The binder covers a patch of strands and adjoining loops on a flagellar FlbD family protein from Bacilli, a surface that mixes hydrophobic side chains with lysines and acidic residues. The binder is an antibody Fv, numbered sequentially along each chain and not by an antibody scheme. Every structure and effect described here is computed, not measured.

Target sequence: MIELTKLNGETFTLHAVWIEHIQAFPDTTITLTSGKKFVVLEKPEEVKARVMTFYQTASPYSTCLHPQKEESK

Starting design: VH: QVQLVQSGAEVKKPGASVKVSCKASGYSFLSYLMHWVRQAPGQGLEWMGYIIVYFGKAKYAQNFQDRVTMTRDTSISTAYMELSRLRSDDTAVYYCARDLEENEIDGLAYWGQGTTVTVSS VL: DIVMSQSPSSLSASVGDRVTITCKSSQSLTHSLSGVNDLAWYQQKPGKSPKLLIYWADRLESGVPDRFSGSGSGTDFTLTISSLQPEDFATYYCQQQNSYFTFGQGTKLEIK

In silico complex, binder last:
């Protein structure tokens, strides 16, 4: 779960795996896997950073080791 | 009931400015974008920009960037669009419009009645 | 950025006809995972504000008669009126919402 900010200034949590893509045209819009286009106040790079932090923290090995490298399936 | 009620018709000379108001009722004004769209006589619809009502921050279509200012007064649930350095081709009906769902971009489900702005010498 | 083209620019049809209006975009409006399309359709009668008919290319807005339907993906989209009624005399606009907001030039529907 990552914390983001709505148009009305309220924060909410969003499951990072539900994000299809992030764009700013003109404000940051998160396209969810459902197709819903949700507007957030964080800039795209900040949303990306929170998603990356979530995946690093959620990994069973992230607290013990060096920065993770992406692996090919 | 969601309502968007706009200010009355305006007649302006070239070089002047116009400020159109849009009073919202029947919904959480702070939870939505407010869009502005115009329509010249006999022409199609043209998106001008929107404002994030809560923060008062606006984004504009590129061709209006240097002439348009969008603001709001949250105490009276009213949005404003000001267009400066008017030209005769700015003669149009100006609409405010709101998206279907809060905090989303989906479709402009609610529209003001329109404000006719006539720019003539 | 994204250019929207509608066709035809105008048409005349009779009550009860099936009418098809097309809209083409210069870029894909489809989200690859969800399959959702960033396209809306509006109806505008003379002297009135536009009315939202369809969002996400195929989702009917509340209160819109089910004779209206939308379809398409990618760059090609269609609005269909299955059995034209007298009150359907209007101009129809598509709008993309993928990158900023751009309307098509409109299709004027006249009823004979």
């Amino acid at each position: 779960m990552i914390e983001l900010t709505k148009l009305n200034g309220e924060t909410f949590t969003l499951h990072a795996v539900w994000i299809e893509h992030i764009q700013a045209f003109p404000d940051t819009t998160i396209t969810l896997t459902s197709g819903k286009k949700f507007v957030v106040l964080e800039k795209p790079e900040e949303v990306k950073a929170r998603v990356m932090t979530f995946y690093q923290t959620a990994s069973p090995y992230s607290t013990c080791l060096h920065p993770q490298k992406e692996e090919s399936k | 009931q969601v309502q968007l009620v706009q200010s009355g018709a305006e007649v302006k000379k070239p070089g002047a400015s116009v400020k159109v108001s849009c009073k919202a009722s029947g919904y959480s004004f702070l939870s939505y974008l407010m869009h502005w769209v115009r329509q010249a006589p006999g022409q199609g619809l043209e998106w001008m920009g929107y404002i994030i009502v809560y923060f008062g921050k606006a984004k504009y279509a590129q061709n209006f960037q240097d002439r348009v200012t969008m603001t709001r007064d949250t105490s009276i649930s009213t949005a404003y669009m000001e267009l400066s350095r008017l030209r005769s081709d700015d003669t149009a009906v100006y609409y405010c419009a709101r998206d279907l769902e809060e905090n989303e971009i989906d479709g402009l489900a609610y529209w003001g009645q329109g404000t006719t702005v006539t720019v003539s010498s | 950025d994204i250019v929207m083209s509608q066709s035809p620019s105008s048409l005349s049809a009779s009550v009860g006809d099936r009418v098809t209006i097309t809209c083409k975009s210069s870029q894909s409006l489809t989200h690859s995972l969800s399959g959702v399309n960033d396209l809306a359709w509006y109806q505008q009668k003379p002297g009135k504000s536009p009315k939202l008919l369809i969002y996400w290319a195929d989702r009917l807005e509340s209160g819109v008669p089910d004779r209206f339907s939308g379809s398409g993906s990618g760059t090609d989209f269609t609005l269909t009126i299955s059995s034209l009624q007298p009150e359907d005399f209007a101009t129809y606009y598509c709008q993309q919402q993928n990158s900023y907001f751009t309307f098509g030039q409109g299709t004027k529907l006249e009823i004979k």

At the start, heavy-chain CDR-H2 lies against the target loops carrying L7 to G9, P26 and D27, while CDR-H3 pairs with the target strand at K37 and V39. The light chain reaches from target E20 and F25 across to G35, K36 and K37. Each candidate is made from, and compared with, the best design so far, called the parent.

The first candidate is light-chain H31T, in CDR-L1, where the histidine rests against target H21 and T31. The model says the replacement leaves the interface about as strong as the parent's. Threonine keeps only the contact with target H21, and light-chain S32 and S34 lose their hydrogen bonds to target E20, which suggests that these contacts contribute little. Histidine stays.

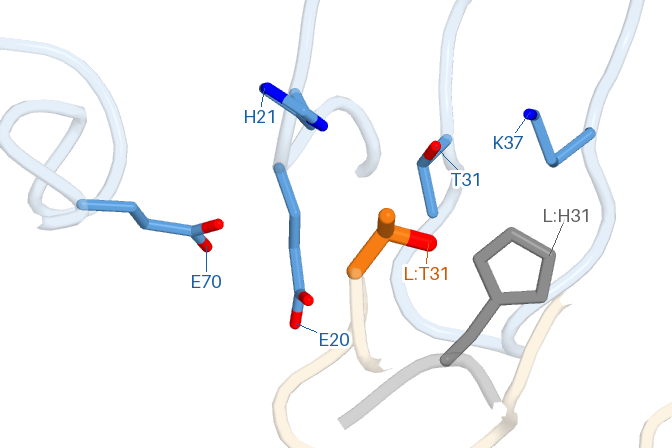
Light-chain H31T, with the old side chain in gray, the new one in orange and target residues, including E20, H21 and T31, in blue. Only one of the repeated predictions is pictured each time, with dashes for its possible hydrogen bonds; some don't hold up in repeat predictions, and the text doesn't count them.

Heavy-chain Y50F removes the hydroxyl from a CDR-H2 tyrosine that lies against target P26 and D27 and hydrogen-bonds to both the backbone and side chain of D27. Relative to the parent, it is predicted to be detrimental to binding. The phenylalanine cannot be placed reliably, so its contacts are unknown. Loss of the hydroxyl's hydrogen bonding is a plausible cause, and tyrosine is retained.

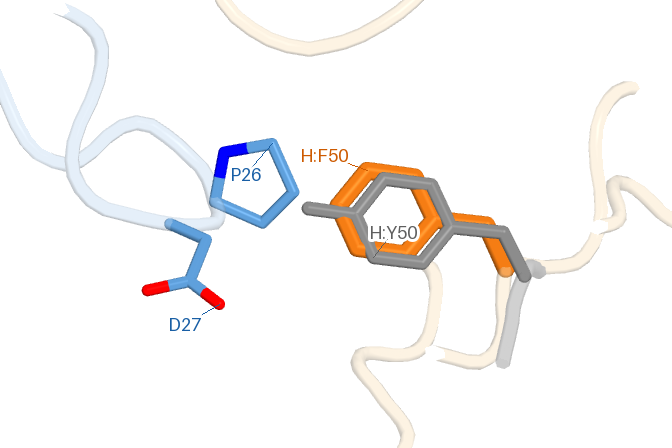
Heavy-chain Y50F beside target P26 and D27.

Heavy-chain I105Y alters a CDR-H3 residue that pairs backbone to backbone with target K37 and touches K37 and V39. The predicted outcome is a decline in binding. The modelled arrangement is too uncertain to read contacts from, but a long aromatic side chain may fit poorly where compact isoleucine meets the strand. The replacement is dropped.

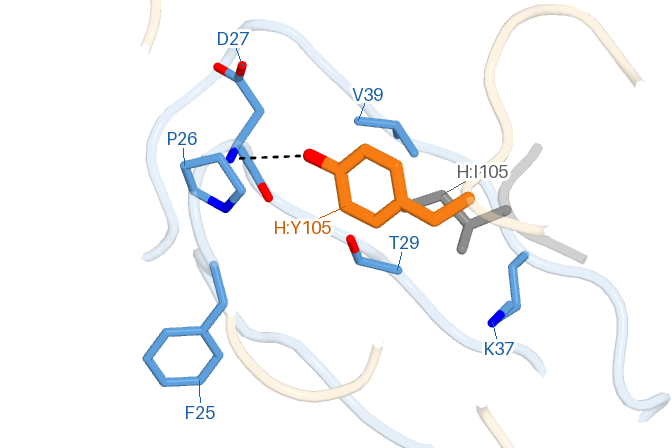
Heavy-chain I105Y among target residues including F25, T29, K37 and V39.

Light-chain S32K puts a positive charge at a CDR-L1 position whose backbone hydrogen-bonds to target E20. Its computed effect on binding is neutral. Lysine keeps that bond but forms no salt bridge with the glutamate, and a backbone contact probably depends little on the side chain. The parent is unchanged.

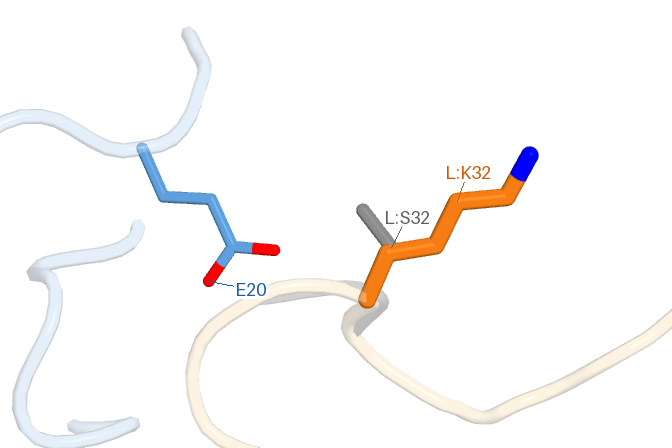
Light-chain S32K beside target E20.

Light-chain Y100W enlarges a CDR-L3 aromatic residue that sits against target F25 and P26 and shares a backbone hydrogen bond with F25. Applied to this binder, it is predicted to benefit binding, and the candidate becomes the parent. In this structure tryptophan contacts only target P26, so the contacts do not explain the gain. Its broader ring may simply cover the proline better.

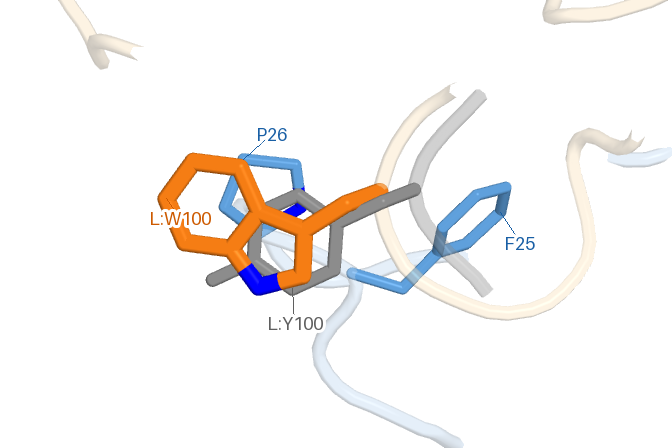
Light-chain Y100W with target F25 and P26.

Light-chain Q97D, also in CDR-L3, replaces a glutamine whose backbone hydrogen-bonds to target K37. The model says this strengthens the interface. Aspartate keeps the backbone bond and adds a salt bridge to the same lysine, which already pairs with light-chain D38 in the starting design. A second negative charge beside it is the likely reason, and the replacement is carried forward.

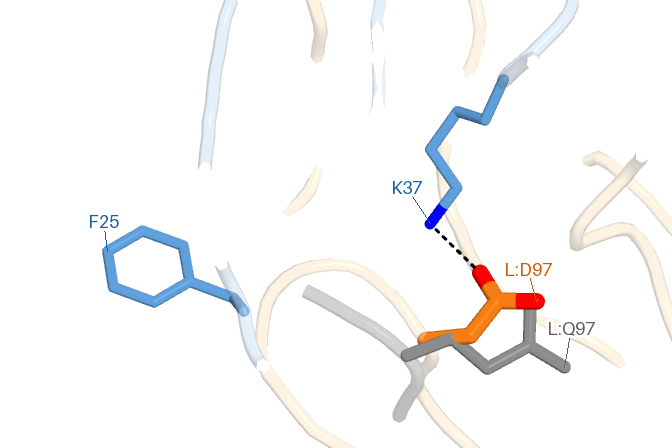
Light-chain Q97D with target F25 and K37.

Heavy-chain K57R changes a CDR-H2 lysine that has no consistent contact with the target. It is expected to be neutral for binding relative to the parent. Arginine forms a salt bridge with target D27, perhaps a redundant one, since heavy-chain K59 already serves that aspartate. Lysine stays.

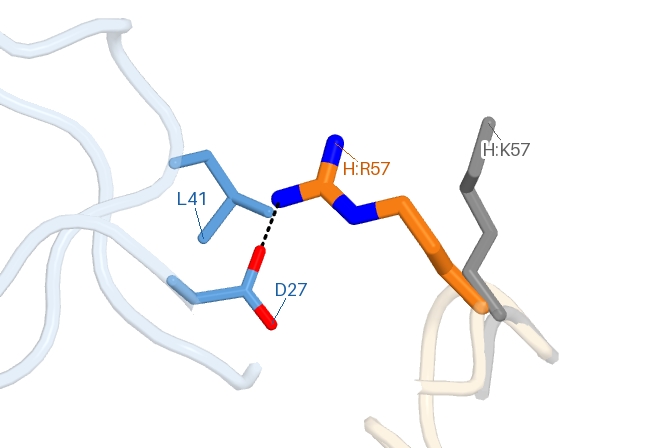
Heavy-chain K57R with target D27 and L41.

Heavy-chain F55I exchanges a CDR-H2 ring lying on target G9 and L41 for a smaller, branched side chain. The outcome is an improvement in predicted binding, making this the new parent. Isoleucine touches only target L41, but heavy-chain I52 now reaches target D27 and L41, and heavy-chain L30 meets target N8. Removing the ring may let the neighbouring residues settle closer to the target.

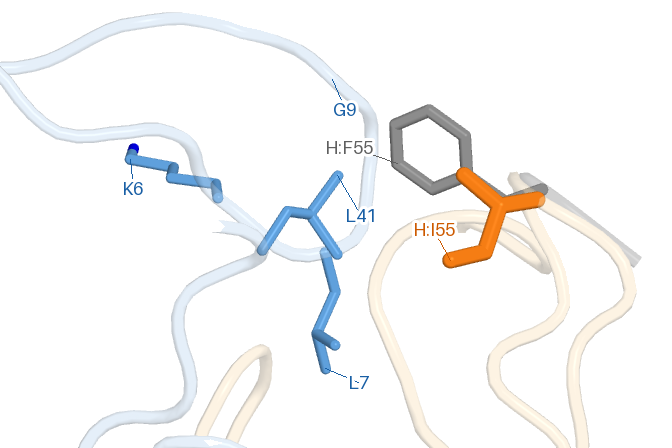
Heavy-chain F55I with target K6, L7, G9 and L41.

Heavy-chain S31H replaces a CDR-H1 serine that hydrogen-bonds to target N8 in the parent. Its modelled effect on binding is detrimental. Histidine keeps a hydrogen bond and also presses against the asparagine, but heavy-chain L30 loses its own contact there. The larger side chain may crowd out its neighbour, and serine is retained.

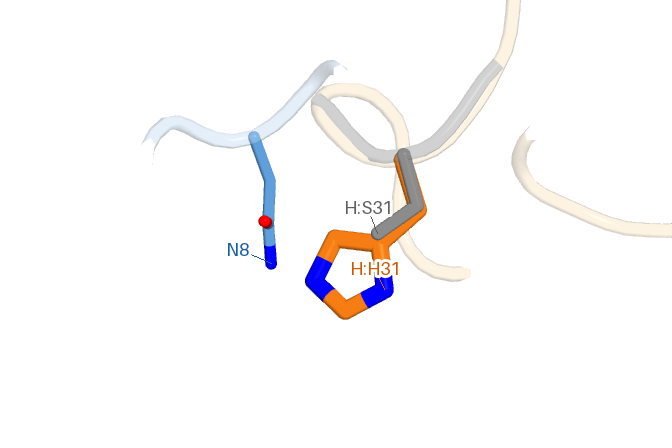
Heavy-chain S31H beside target N8.

Heavy-chain N103H changes a well-connected CDR-H3 residue: the asparagine touches target K6, L7 and F38, hydrogen-bonds to the backbones of L7 and V39, and pairs its own backbone with V39. In this binder the replacement is predicted to be neutral. Histidine trades packing against target L7 for N8 and loses the side-chain bond to V39, while keeping the other contacts. That seems enough to hold the loop in place, but the candidate is not adopted.

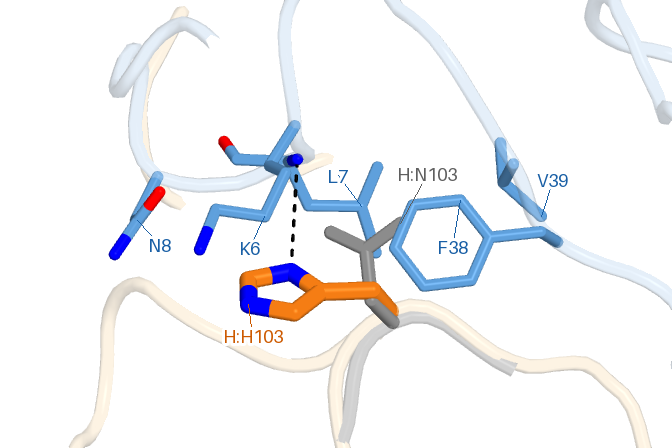
Heavy-chain N103H with target K6, L7, N8, F38 and V39.

Light-chain L33S shortens a CDR-L1 leucine that leans on target E20. According to the model, interface strength is essentially unchanged. Serine still touches the glutamate and adds a hydrogen bond to it through the backbone, while elsewhere heavy-chain K57 comes near the like charge of target K43. Leucine's hydrophobic bulk appears dispensable beside this acidic residue, though the parent keeps it.

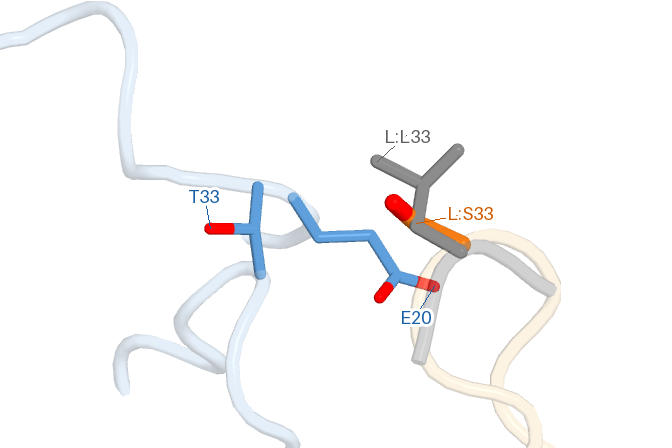
Light-chain L33S with target E20 and T33.

Light-chain L33H puts a polar ring in place of the same leucine on target E20. Compared with the parent, it is predicted to make little difference to binding. Histidine retains the contact, makes the same backbone bond as serine and also reaches target T33. With such different side chains performing alike, the position probably has little preference, and leucine again stays.

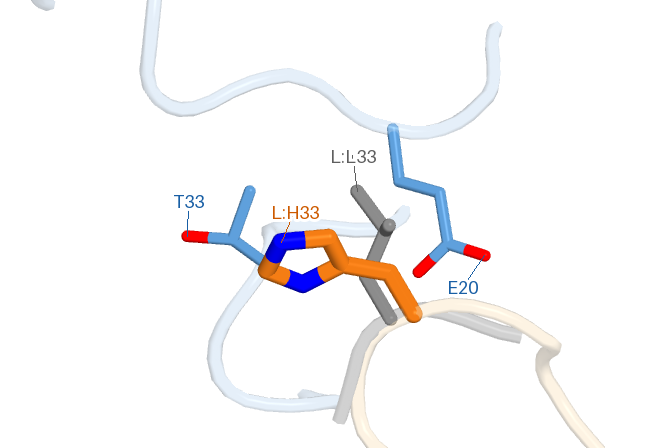
Light-chain L33H with target E20 and T33.

Heavy-chain I52W brings a large aromatic side chain into CDR-H2, where isoleucine contacts target L7, D27 and L41. The computed outcome is no appreciable change in binding. Tryptophan keeps those contacts, extends to target V39 and V40 and hydrogen-bonds to the L7 backbone, while heavy-chain S31 loses its bond to target N8. Gains and losses may cancel, and the parent stands.

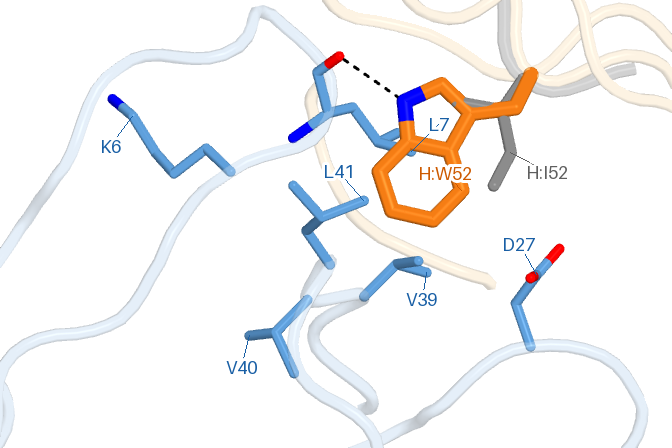
Heavy-chain I52W among target residues including L7, D27, V39, V40 and L41.

Heavy-chain Y32F takes the hydroxyl off a CDR-H1 tyrosine that only grazes target L7. The predicted effect on binding is neutral. Phenylalanine makes the same marginal contact, so the hydroxyl probably does little at the interface. The replacement is not carried forward.

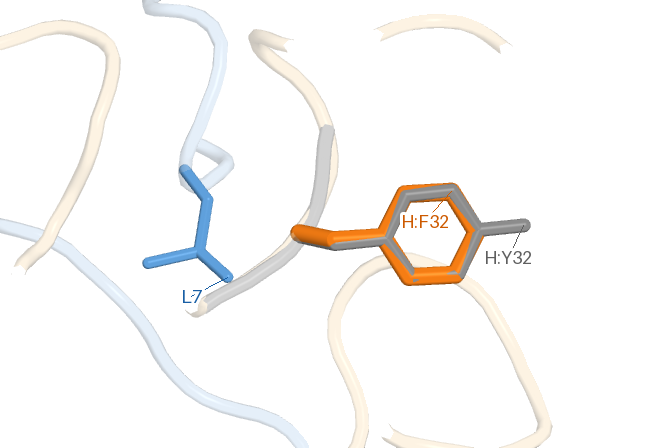
Heavy-chain Y32F beside target L7.

Heavy-chain I52Y places a different aromatic side chain at the isoleucine between target L7, D27 and L41. Applied to this parent, it is predicted to be strongly detrimental to binding and is dropped. Tyrosine keeps those contacts, reaches target V39 and hydrogen-bonds to D27. Heavy-chain K57 gains a salt bridge to target D27, and the light-chain N98 backbone bonds to target Q23. However, heavy-chain Y50 loses both its packing against target D27 and its bond to that backbone, and heavy-chain S31 loses its bond to target N8. Tryptophan is larger and also costs the N8 bond without a net penalty, so the likelier cause is that the new hydroxyl disturbs heavy-chain Y50.

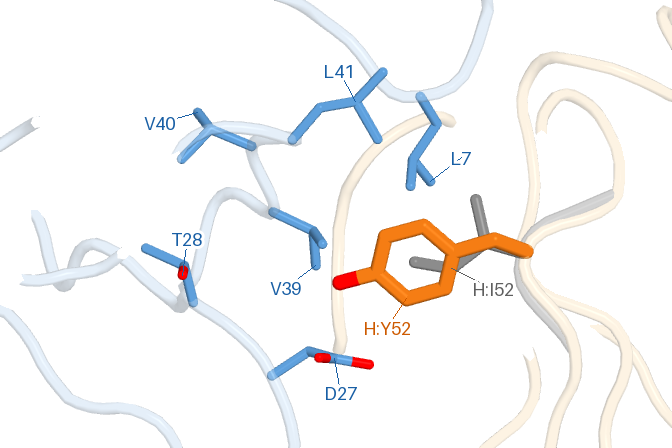
Heavy-chain I52Y among target residues including L7, D27, V39 and L41.

Heavy-chain E104D shortens a CDR-H3 glutamate that lies along target K36 and forms a salt bridge with it. The model says this weakens the interface. Aspartate preserves both interactions, but heavy-chain I105 loses its backbone pairing with target K37, and heavy-chain L30 loses contact with target N8. Reaching the lysine with a shorter side chain may pull CDR-H3 out of position, and glutamate is retained.

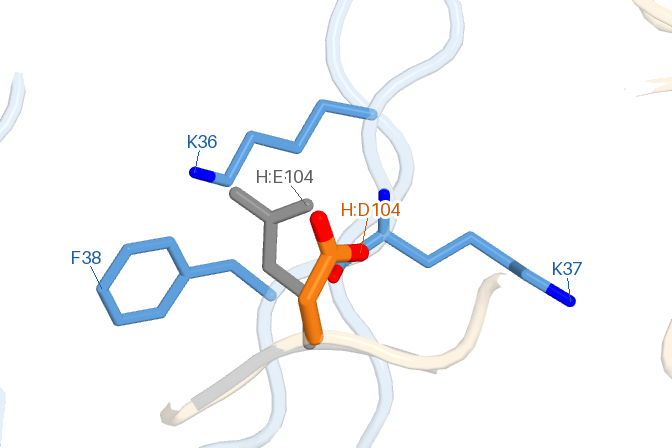
Heavy-chain E104D with target K36, K37 and F38.

The highest-ranked variant in the series combines light-chain Y100W/Q97D with heavy-chain F55I. Its predicted binding is far better than that of the starting design, and its interface is modelled with confidence.

Final design: VH: QVQLVQSGAEVKKPGASVKVSCKASGYSFLSYLMHWVRQAPGQGLEWMGYIIVYIGKAKYAQNFQDRVTMTRDTSISTAYMELSRLRSDDTAVYYCARDLEENEIDGLAYWGQGTTVTVSS VL: DIVMSQSPSSLSASVGDRVTITCKSSQSLTHSLSGVNDLAWYQQKPGKSPKLLIYWADRLESGVPDRFSGSGSGTDFTLTISSLQPEDFATYYCQQDNSWFTFGQGTKLEIK

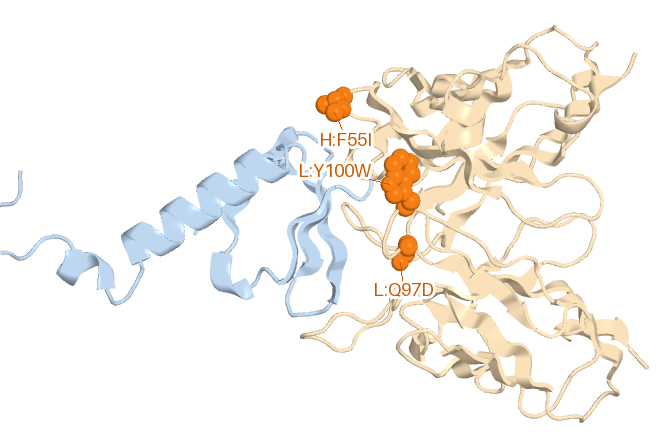
The final complex, with the target in pale blue, the binder in pale orange and the side chains of light-chain Y100W/Q97D and heavy-chain F55I as orange spheres.

Against this target, the predictions favor acidic partners for the strand lysines: light-chain D38 and D97 around target K37, and the full reach of glutamate at heavy-chain 104 for target K36. They also favor keeping CDR-H3 paired with that strand, with isoleucine over tyrosine at heavy-chain 105 and either asparagine or histidine at 103. The target loop from F25 to D27 is best served by tryptophan at light-chain 100 and a hydrogen-bonding tyrosine at heavy-chain 50. Compact side chains do better nearby, with isoleucine at heavy-chain 55 against target L41 and serine at heavy-chain 31 beside target N8.

The replacement most clearly to avoid is tyrosine at heavy-chain 52, although tryptophan is tolerated there. Light-chain 31 to 33 and heavy-chain 32 and 57 accept the replacements tried without predicted benefit. Extra contacts alone are a poor guide, and the predictions favor designs that preserve both the CDR-H3 backbone pairing and the hold of heavy-chain Y50 on target D27.